Reshaping a minibinder against a Mycoplasma phosphoesterase

The binder covers a surface of loops on a phosphoesterase from Mycoplasma, reaching out to the C-terminal tail and mixing nonpolar side chains with polar and charged ones. It is a helical minibinder of 83 residues that meets the target through its first two helices.

Target sequence: MKKILAISDNHGNKKIVDKILSIEEYDLAIHLGDSEFDSKWANSRFDYAVEGNNDFNGLPLEIKFTFEGLNFLIMHGHTRGIYVHNWDNLPIKIAKQENIDVLIHGHSHIPYIIEKQGVFTSCPGSTTIPRTSDGPTYSVYTIKNRKIYGEIKSIPML

Starting binder: SEEERERQIAEFKRLNEGYAALALATAFAAEFAEDPEEKRRLEDLLKEHNASLRFLARALYAGEPFTPEEIRRADELDRELAQ

The two are predicted to dock like this:
């Protein structure tokens, strides 16, 4: 059983990122863009990190990788037109077109997990600038026997 | 007092939820705006909402207690949200 920690859209808040990294257990850490820091900051903290629309850091726009027998595609999503109006359908379409098992993205600041039509799509939400009643969030995914499960985690308020 | 602190936390959480909903509505409206000047106006407004959300999130996670400045700024945000 392997765990993936995903953080997105921290928009210049490195303290919350470092806090999450310190309290969670994970085998792989990914960042879905809009960190607003350079690639050195991102690569020292995450195994994979992508460039968001508010980043000018030269990170890849998309990354494909295989982990625990599943094919992943990660992106911020802005280059594919993923946003607040299509977060619940366009990522599924892209994952199917690309023959991808798991697509994880940022950009919308809307945390969710959908498993539909043989694909798993998700967004961790934003640690800093929420757009839902979930408040600030990140996500954790668990892979066991080539099956992925996910949880959106609300950052505890005082 | 502990009761006052609990009321302040609840108020900051309520503001965070209100501004998050407002930011979503503003982002959605900006995506469907056909007039470029209206789209720009909505995107600028979203930046203002994002700044408010950044403040509220940092205040709620920074620790205890809220400073007088944080309370004053939250009061300003409350008045603005009512508009």
């Amino acid at each position: 059983m392997k765990k993936i920690l995903a953080i997105s859209d921290n928009h210049g808040n490195k303290k919350i990122v470092d806090k999450i990294l310190s309290i969670e257990e994970y085998d792989l850490a990914i960042h879905l863009g809009d960190s607003e820091f350079d690639s050195k900051w991102a690569n020292s903290r995450f195994d994979y990190a992508v460039e968001g629309n508010n980043d000018f850091n030269g990170l890849p726009l998309e990354i494909k990788f295989t982990f625990e027998g599943l094919n992943f595609l990660i992106m911020h999503g802005h280059t594919r037109g993923i946003y607040v109006h299509n977060w619940d359908n366009l990522p599924i379409k892209i994952a199917k077109q690309e023959n991808i098992d798991v697509l994880i993205h940022g950009h919308s600041h809307i945390p969710y997990i959908i498993e539909k039509q043989g694909v798993f799509t998700s967004c961790p939400g934003s640690t800093t600038i929420p757009r839902t009643s979930d408040g600030p969030t990140y996500s954790v995914y668990t892979i066991k026997n080539r099956k992925i499960y996910g949880e959106i985690k609300s950052i505890p308020m005082l | 007092s502990e009761e006052e602190r609990e009321r302040q936390i609840a108020e900051f959480k309520r503001l965070n939820e209100g501004y998050a909903a407002l930011a979503l509505a503003t982002a959605f409206a900006a995506e469907f705006a056909e007039d470029p000047e209206e789209k720009r106006r909505l995107e600028d407004l979203l930046k203002e909402h994002n700044a408010s959300l950044r403040f509220l999130a940092r205040a709620l996670y920074a620790g205890e207690p809220f400073t007088p400045e944080e309370i004053r700024r939250a009061d300003e945000l409350d008045r603005e949200l009512a508009q």

All structures and outcomes are computed rather than measured, with changes in binding reflecting how a model rates each predicted interface. Each candidate is compared with its parent, the best design so far. Residues belong to the binder unless marked as the target's.

What does L60Y do in helix 2? The candidate ranks higher and becomes the parent. Tyrosine keeps leucine's contact with target M157 but loses a backbone hydrogen bond to target L158. Meanwhile, I9 replaces K13 against target M157, and A20 reaches target T132. These exchanges do not clearly explain the gain.

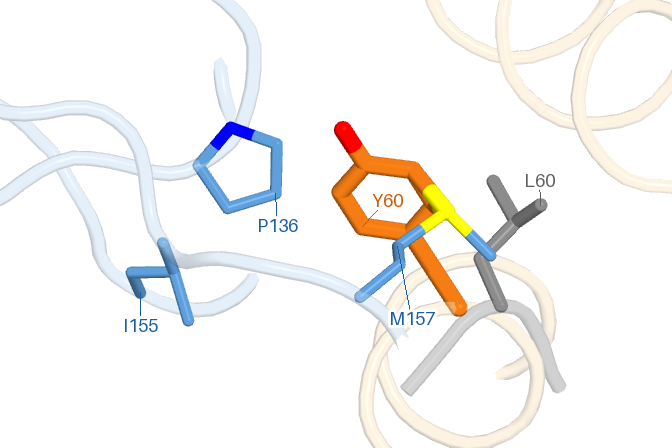
L60Y near target P136, I155 and M157, with the old side chain gray, the new one orange and target residues blue. Each close-up shows one of several predicted models, with close polar atoms joined by dashes; the discussion ignores those that don't recur across predictions.

How do L53Y and A57G fare together in helix 2? They rank far lower. In the parent, L53 rests against target I129 and P130, and A57 against target T128, but the candidate cannot be placed reliably. Tyrosine may crowd this loop, while glycine may loosen the helix and remove a small nonpolar contact.

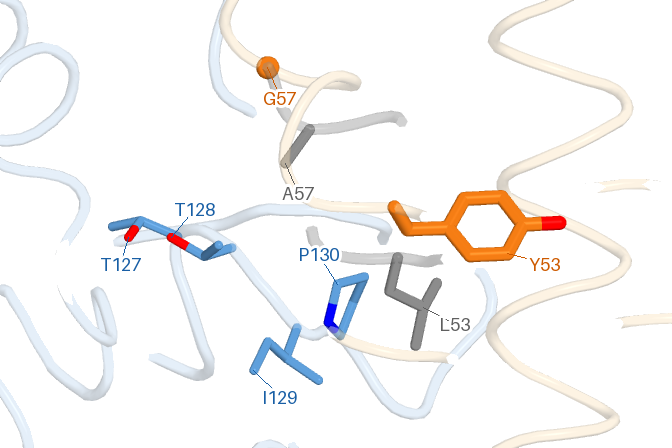
L53Y and A57G overlaid on the parent's pose, beside target T128, I129 and P130.

What follows from A20R in helix 1? Predicted binding is far worse. Alanine nestles against target P130, R131 and T132, whereas arginine yields no dependable complex. A long, positive side chain plausibly lacks room here and may also repel target R131.

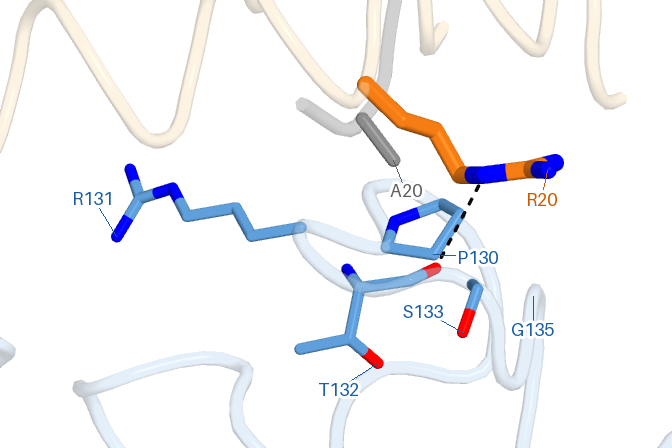
A20R with target P130, R131, T132 and S133.

Where does a candidate with E31N in helix 1 and L46F in helix 2 rank? It falls below the parent. The shorter N31 keeps target H85 but loses target Y83. F46 leans on target R131, which leucine only grazes, and N50 gains a hydrogen bond to that arginine. However, L53 loses target P130, and R54 and A57 lose target T128. The losses may outweigh the gains, though neither mutation is isolated.

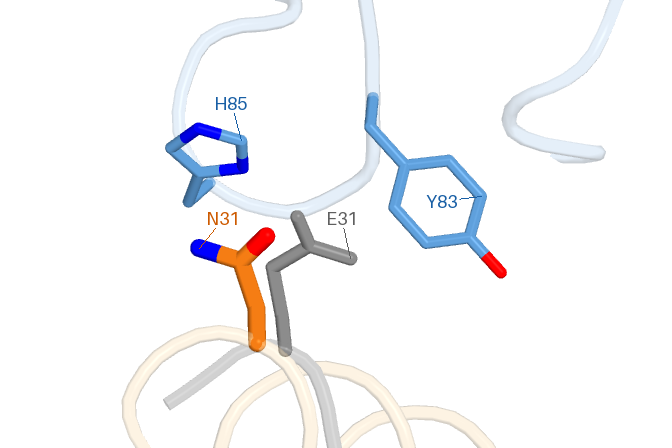
E31N beside target Y83 and H85.

What happens when N16S and E17D in helix 1 accompany L45E in helix 2? The candidate is predicted to bind better, and all three carry forward. S16 keeps only a faint touch on target P130, D17 meets target S133 as glutamate does, and K13 regains target M157. Position 45 has no lasting target contact either way, so glutamate might simply suit a solvent-facing site. No single mutation can take the credit.

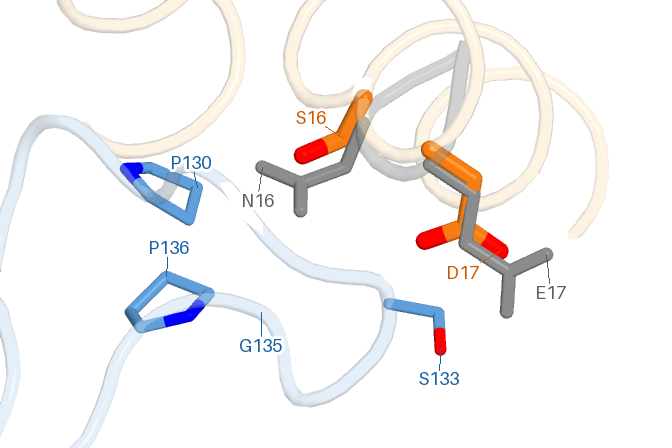
N16S and E17D near target P130, S133 and P136.

How does the combination of A21R in helix 1 with H49Y and A57L in helix 2 compare? It ranks lower. Positions 21 and 49 make no consistent contact before or after. L57 presses against target T128 and P136, which alanine only brushes, while R54 gains target I129 and I9 loses target M157. Fuller contact at one position need not improve the whole interface.

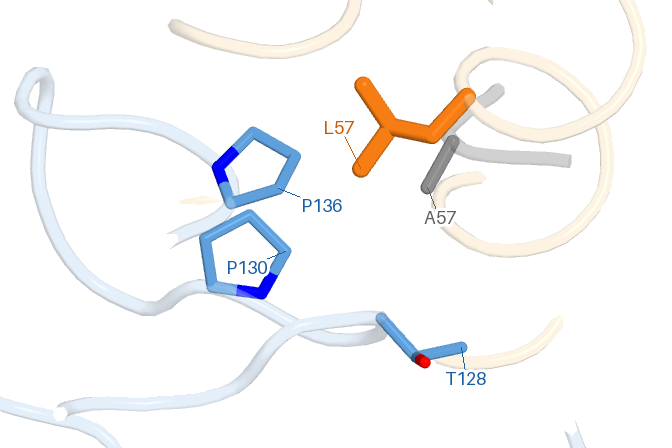
A57L with target T128, P130 and P136.

What is the effect of E70H in helix 3? The candidate is predicted to bind worse. The mutation removes a negative charge, but neither side chain steadily touches the target, so the contacts leave this result unexplained.

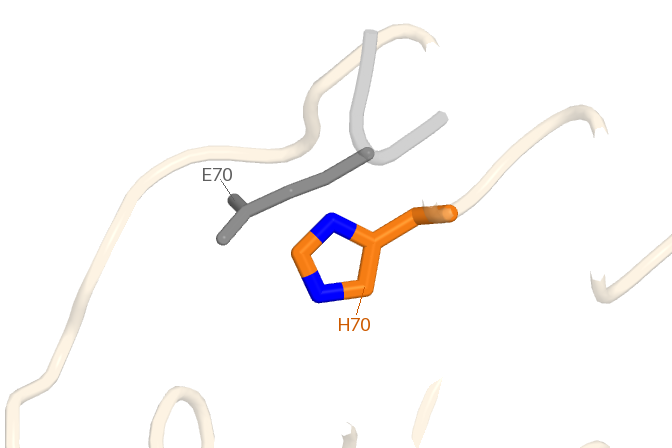
E70H, with the parent overlaid on the candidate's pose and no target residue near enough to draw.

What comes of A20M and A23I in helix 1? The pair ranks far lower. The parent's A20 lies against target P130, R131 and T132, and A23 skims target R131; with both enlarged, the binder's placement becomes uncertain. Alongside A20R, this suggests that position 20 has little room whatever the charge, although isoleucine may contribute.

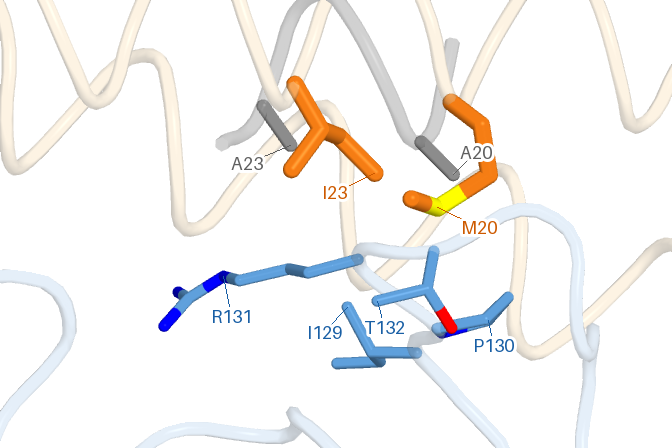
A20M and A23I overlaid on the parent's pose, near target P130, R131 and T132.

How does the binder respond to R5V in helix 1 plus Y60F and Y61H in helix 2? Its predicted binding is much worse. In the parent, R5 hydrogen-bonds to the backbone of target L158, and Y60 lightly touches the target's tail. Y61 lies against target N13, I16 and I155 and hydrogen-bonds to the backbone of target T127. No reliable arrangement emerges for the candidate, perhaps because valine's side chain cannot hydrogen-bond and histidine lacks tyrosine's reach.

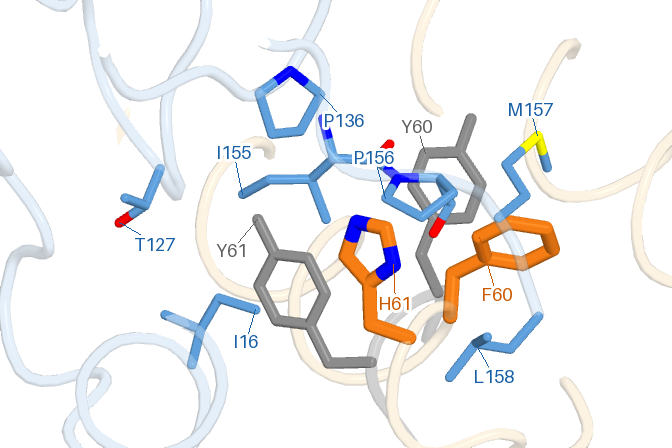
Y61H and Y60F overlaid on the parent's pose, with target I16, T127, I155 and M157.

What does D17H change in helix 1? It lowers the ranking. Histidine touches target S133, as aspartate does. Elsewhere, R5 replaces K13 against target M157, F12 reaches target P136, and R54 meets target H11. An acidic side chain may suit this position better, but the contacts offer no clear cause.

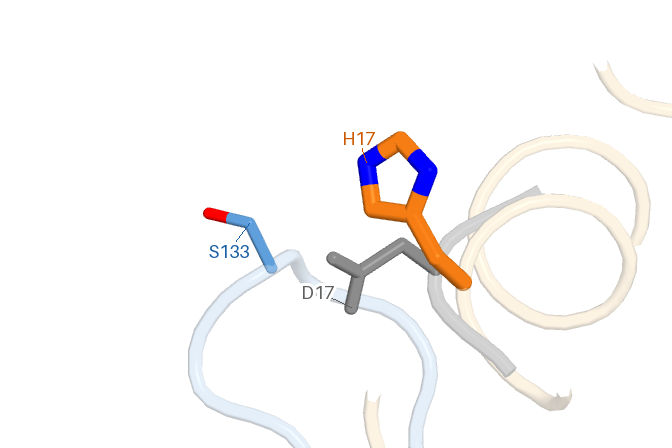
D17H beside target S133.

Where do N50R, R54M and Y61V, all in helix 2, leave the design? It ranks far below the parent. There, N50 touches target I129, R54 forms a salt bridge with target E36, and Y61 supplies ring contacts and a hydrogen bond. The candidate has no trustworthy placement. Methionine cannot form that salt bridge, valine cannot span tyrosine's space, and R50 may repel target R131, so any of them could matter.

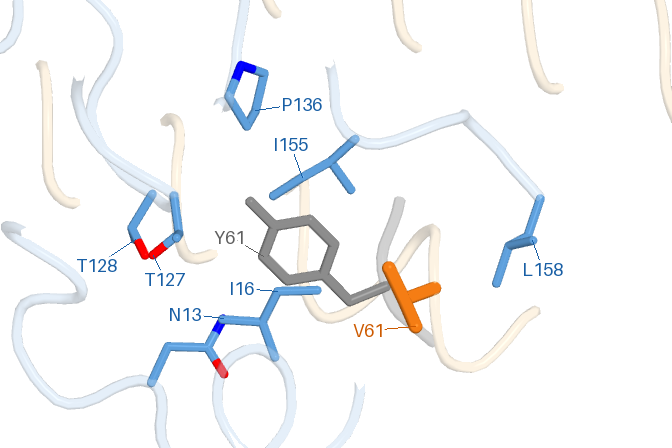
Y61V overlaid on the parent's pose, near target N13, I16, T127 and I155.

What about A21R and H49Y as a pair? The ranking is essentially unchanged. R21 gains only a glancing touch on target S133, and position 49 still has no steady partner. Since the same pair with A57L ranks lower against the same parent, that drop points to the leucine, possibly too bulky beside target T128 and P136.

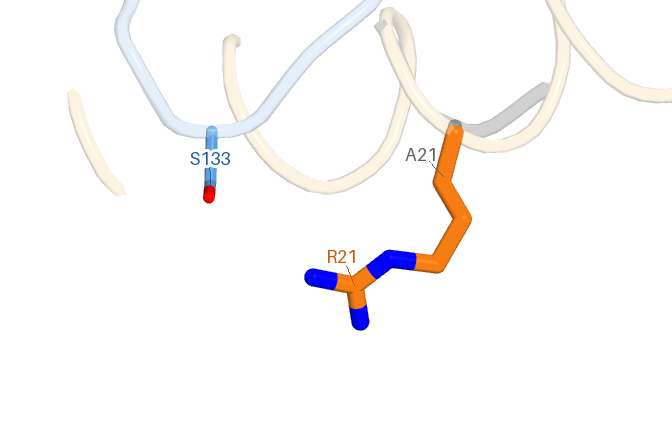
A21R near target S133.

How do N50E and Y60L play out in helix 2? The candidate is predicted to bind better and becomes the parent. E50 keeps asparagine's contact with target I129 and adds a salt bridge to target R131. The restored L60 only grazes target M157. Y61 gains target M157 and a backbone hydrogen bond with target L158 while leaving target I16, and I9 and K13 lose target M157. The new charge pair is a plausible cause, but its effect cannot be separated from the return to leucine.

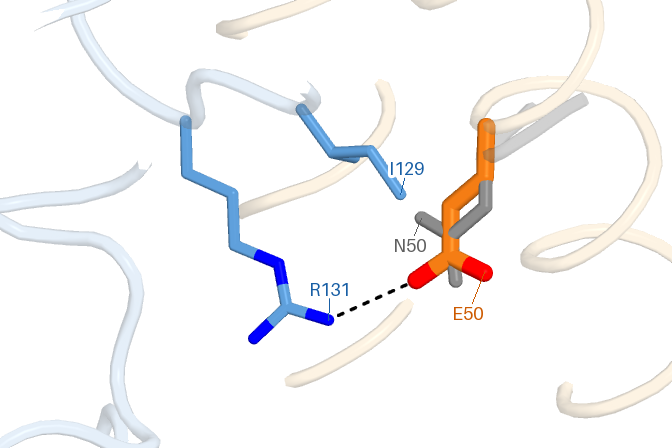
N50E with target I129 and R131.

What results from F28W in helix 1 with L60I in helix 2? Predicted binding stays about level, and the parent is kept. Tryptophan covers target V84 and H85 just as phenylalanine does, and isoleucine, like leucine, skims target M157. R54 gains target T128 while L24 loses target I110. The larger ring finds no new partner, which may be why little changes.

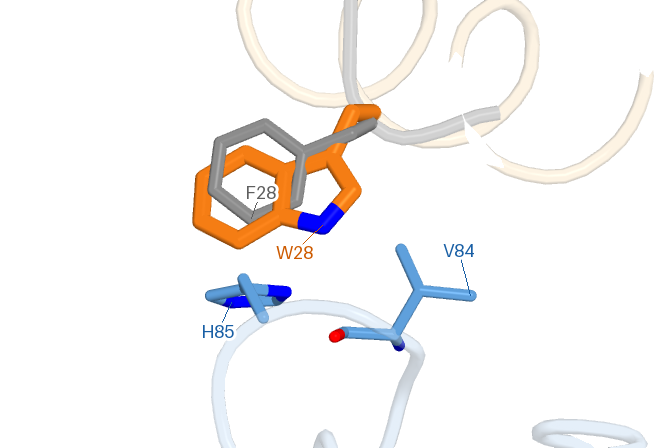
F28W beside target V84 and H85.

How does L53R in helix 2 compare? It ranks far lower. Leucine sits against the nonpolar ring of target P130, and with arginine the complex cannot be modelled with confidence. Together with the candidate carrying L53Y, this suggests a site poorly suited to larger, more polar side chains.

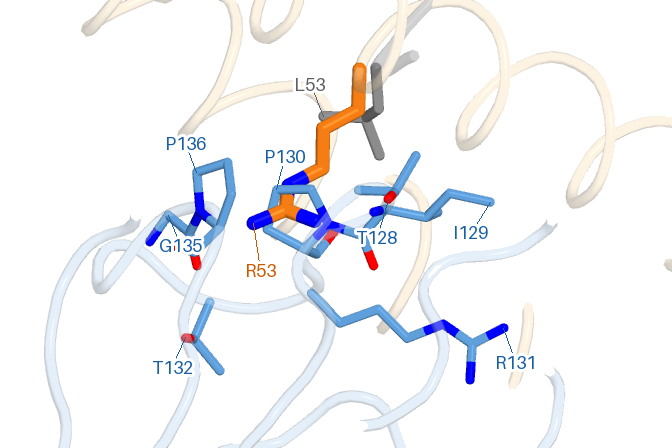
L53R overlaid on the parent's pose, near target I129, P130 and R131.

The best design overall comes from the N50E and Y60L candidate and ranks far higher than the start. It carries N16S, E17D, L45E and N50E, with position 60 back at leucine.

Final binder: SEEERERQIAEFKRLSDGYAALALATAFAAEFAEDPEEKRRLEDELKEHEASLRFLARALYAGEPFTPEEIRRADELDRELAQ

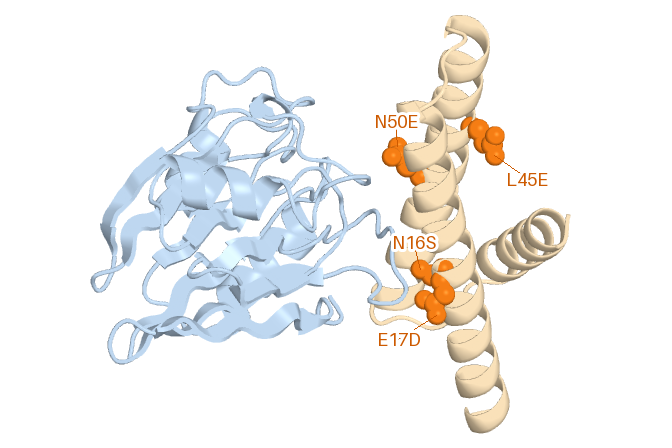
The final complex, with the target pale blue, the binder pale orange and side chains that differ from the start as orange spheres.

The predictions favor a close fit around the target loop from T128 to S133: a small alanine at 20 and 57, nonpolar leucine at 53, and aspartate over histidine at 17. Glutamate at 50 complements target R131, although it improves the ranking only as part of a pair. On one flank, L24, A27, F28, E31 and F32 cover target Y83, V84 and H85 with mostly nonpolar and aromatic side chains. Elsewhere, R54 hydrogen-bonds to the backbone of target H11, and aromatic Y61 meets target P136, I155 and M157. Positions 21, 28, 49 and 60 appear to tolerate the substitutions tried. The predictions disfavor bulk at 20 or 57, large polar side chains at 53, and combinations that replace Y61 with something smaller.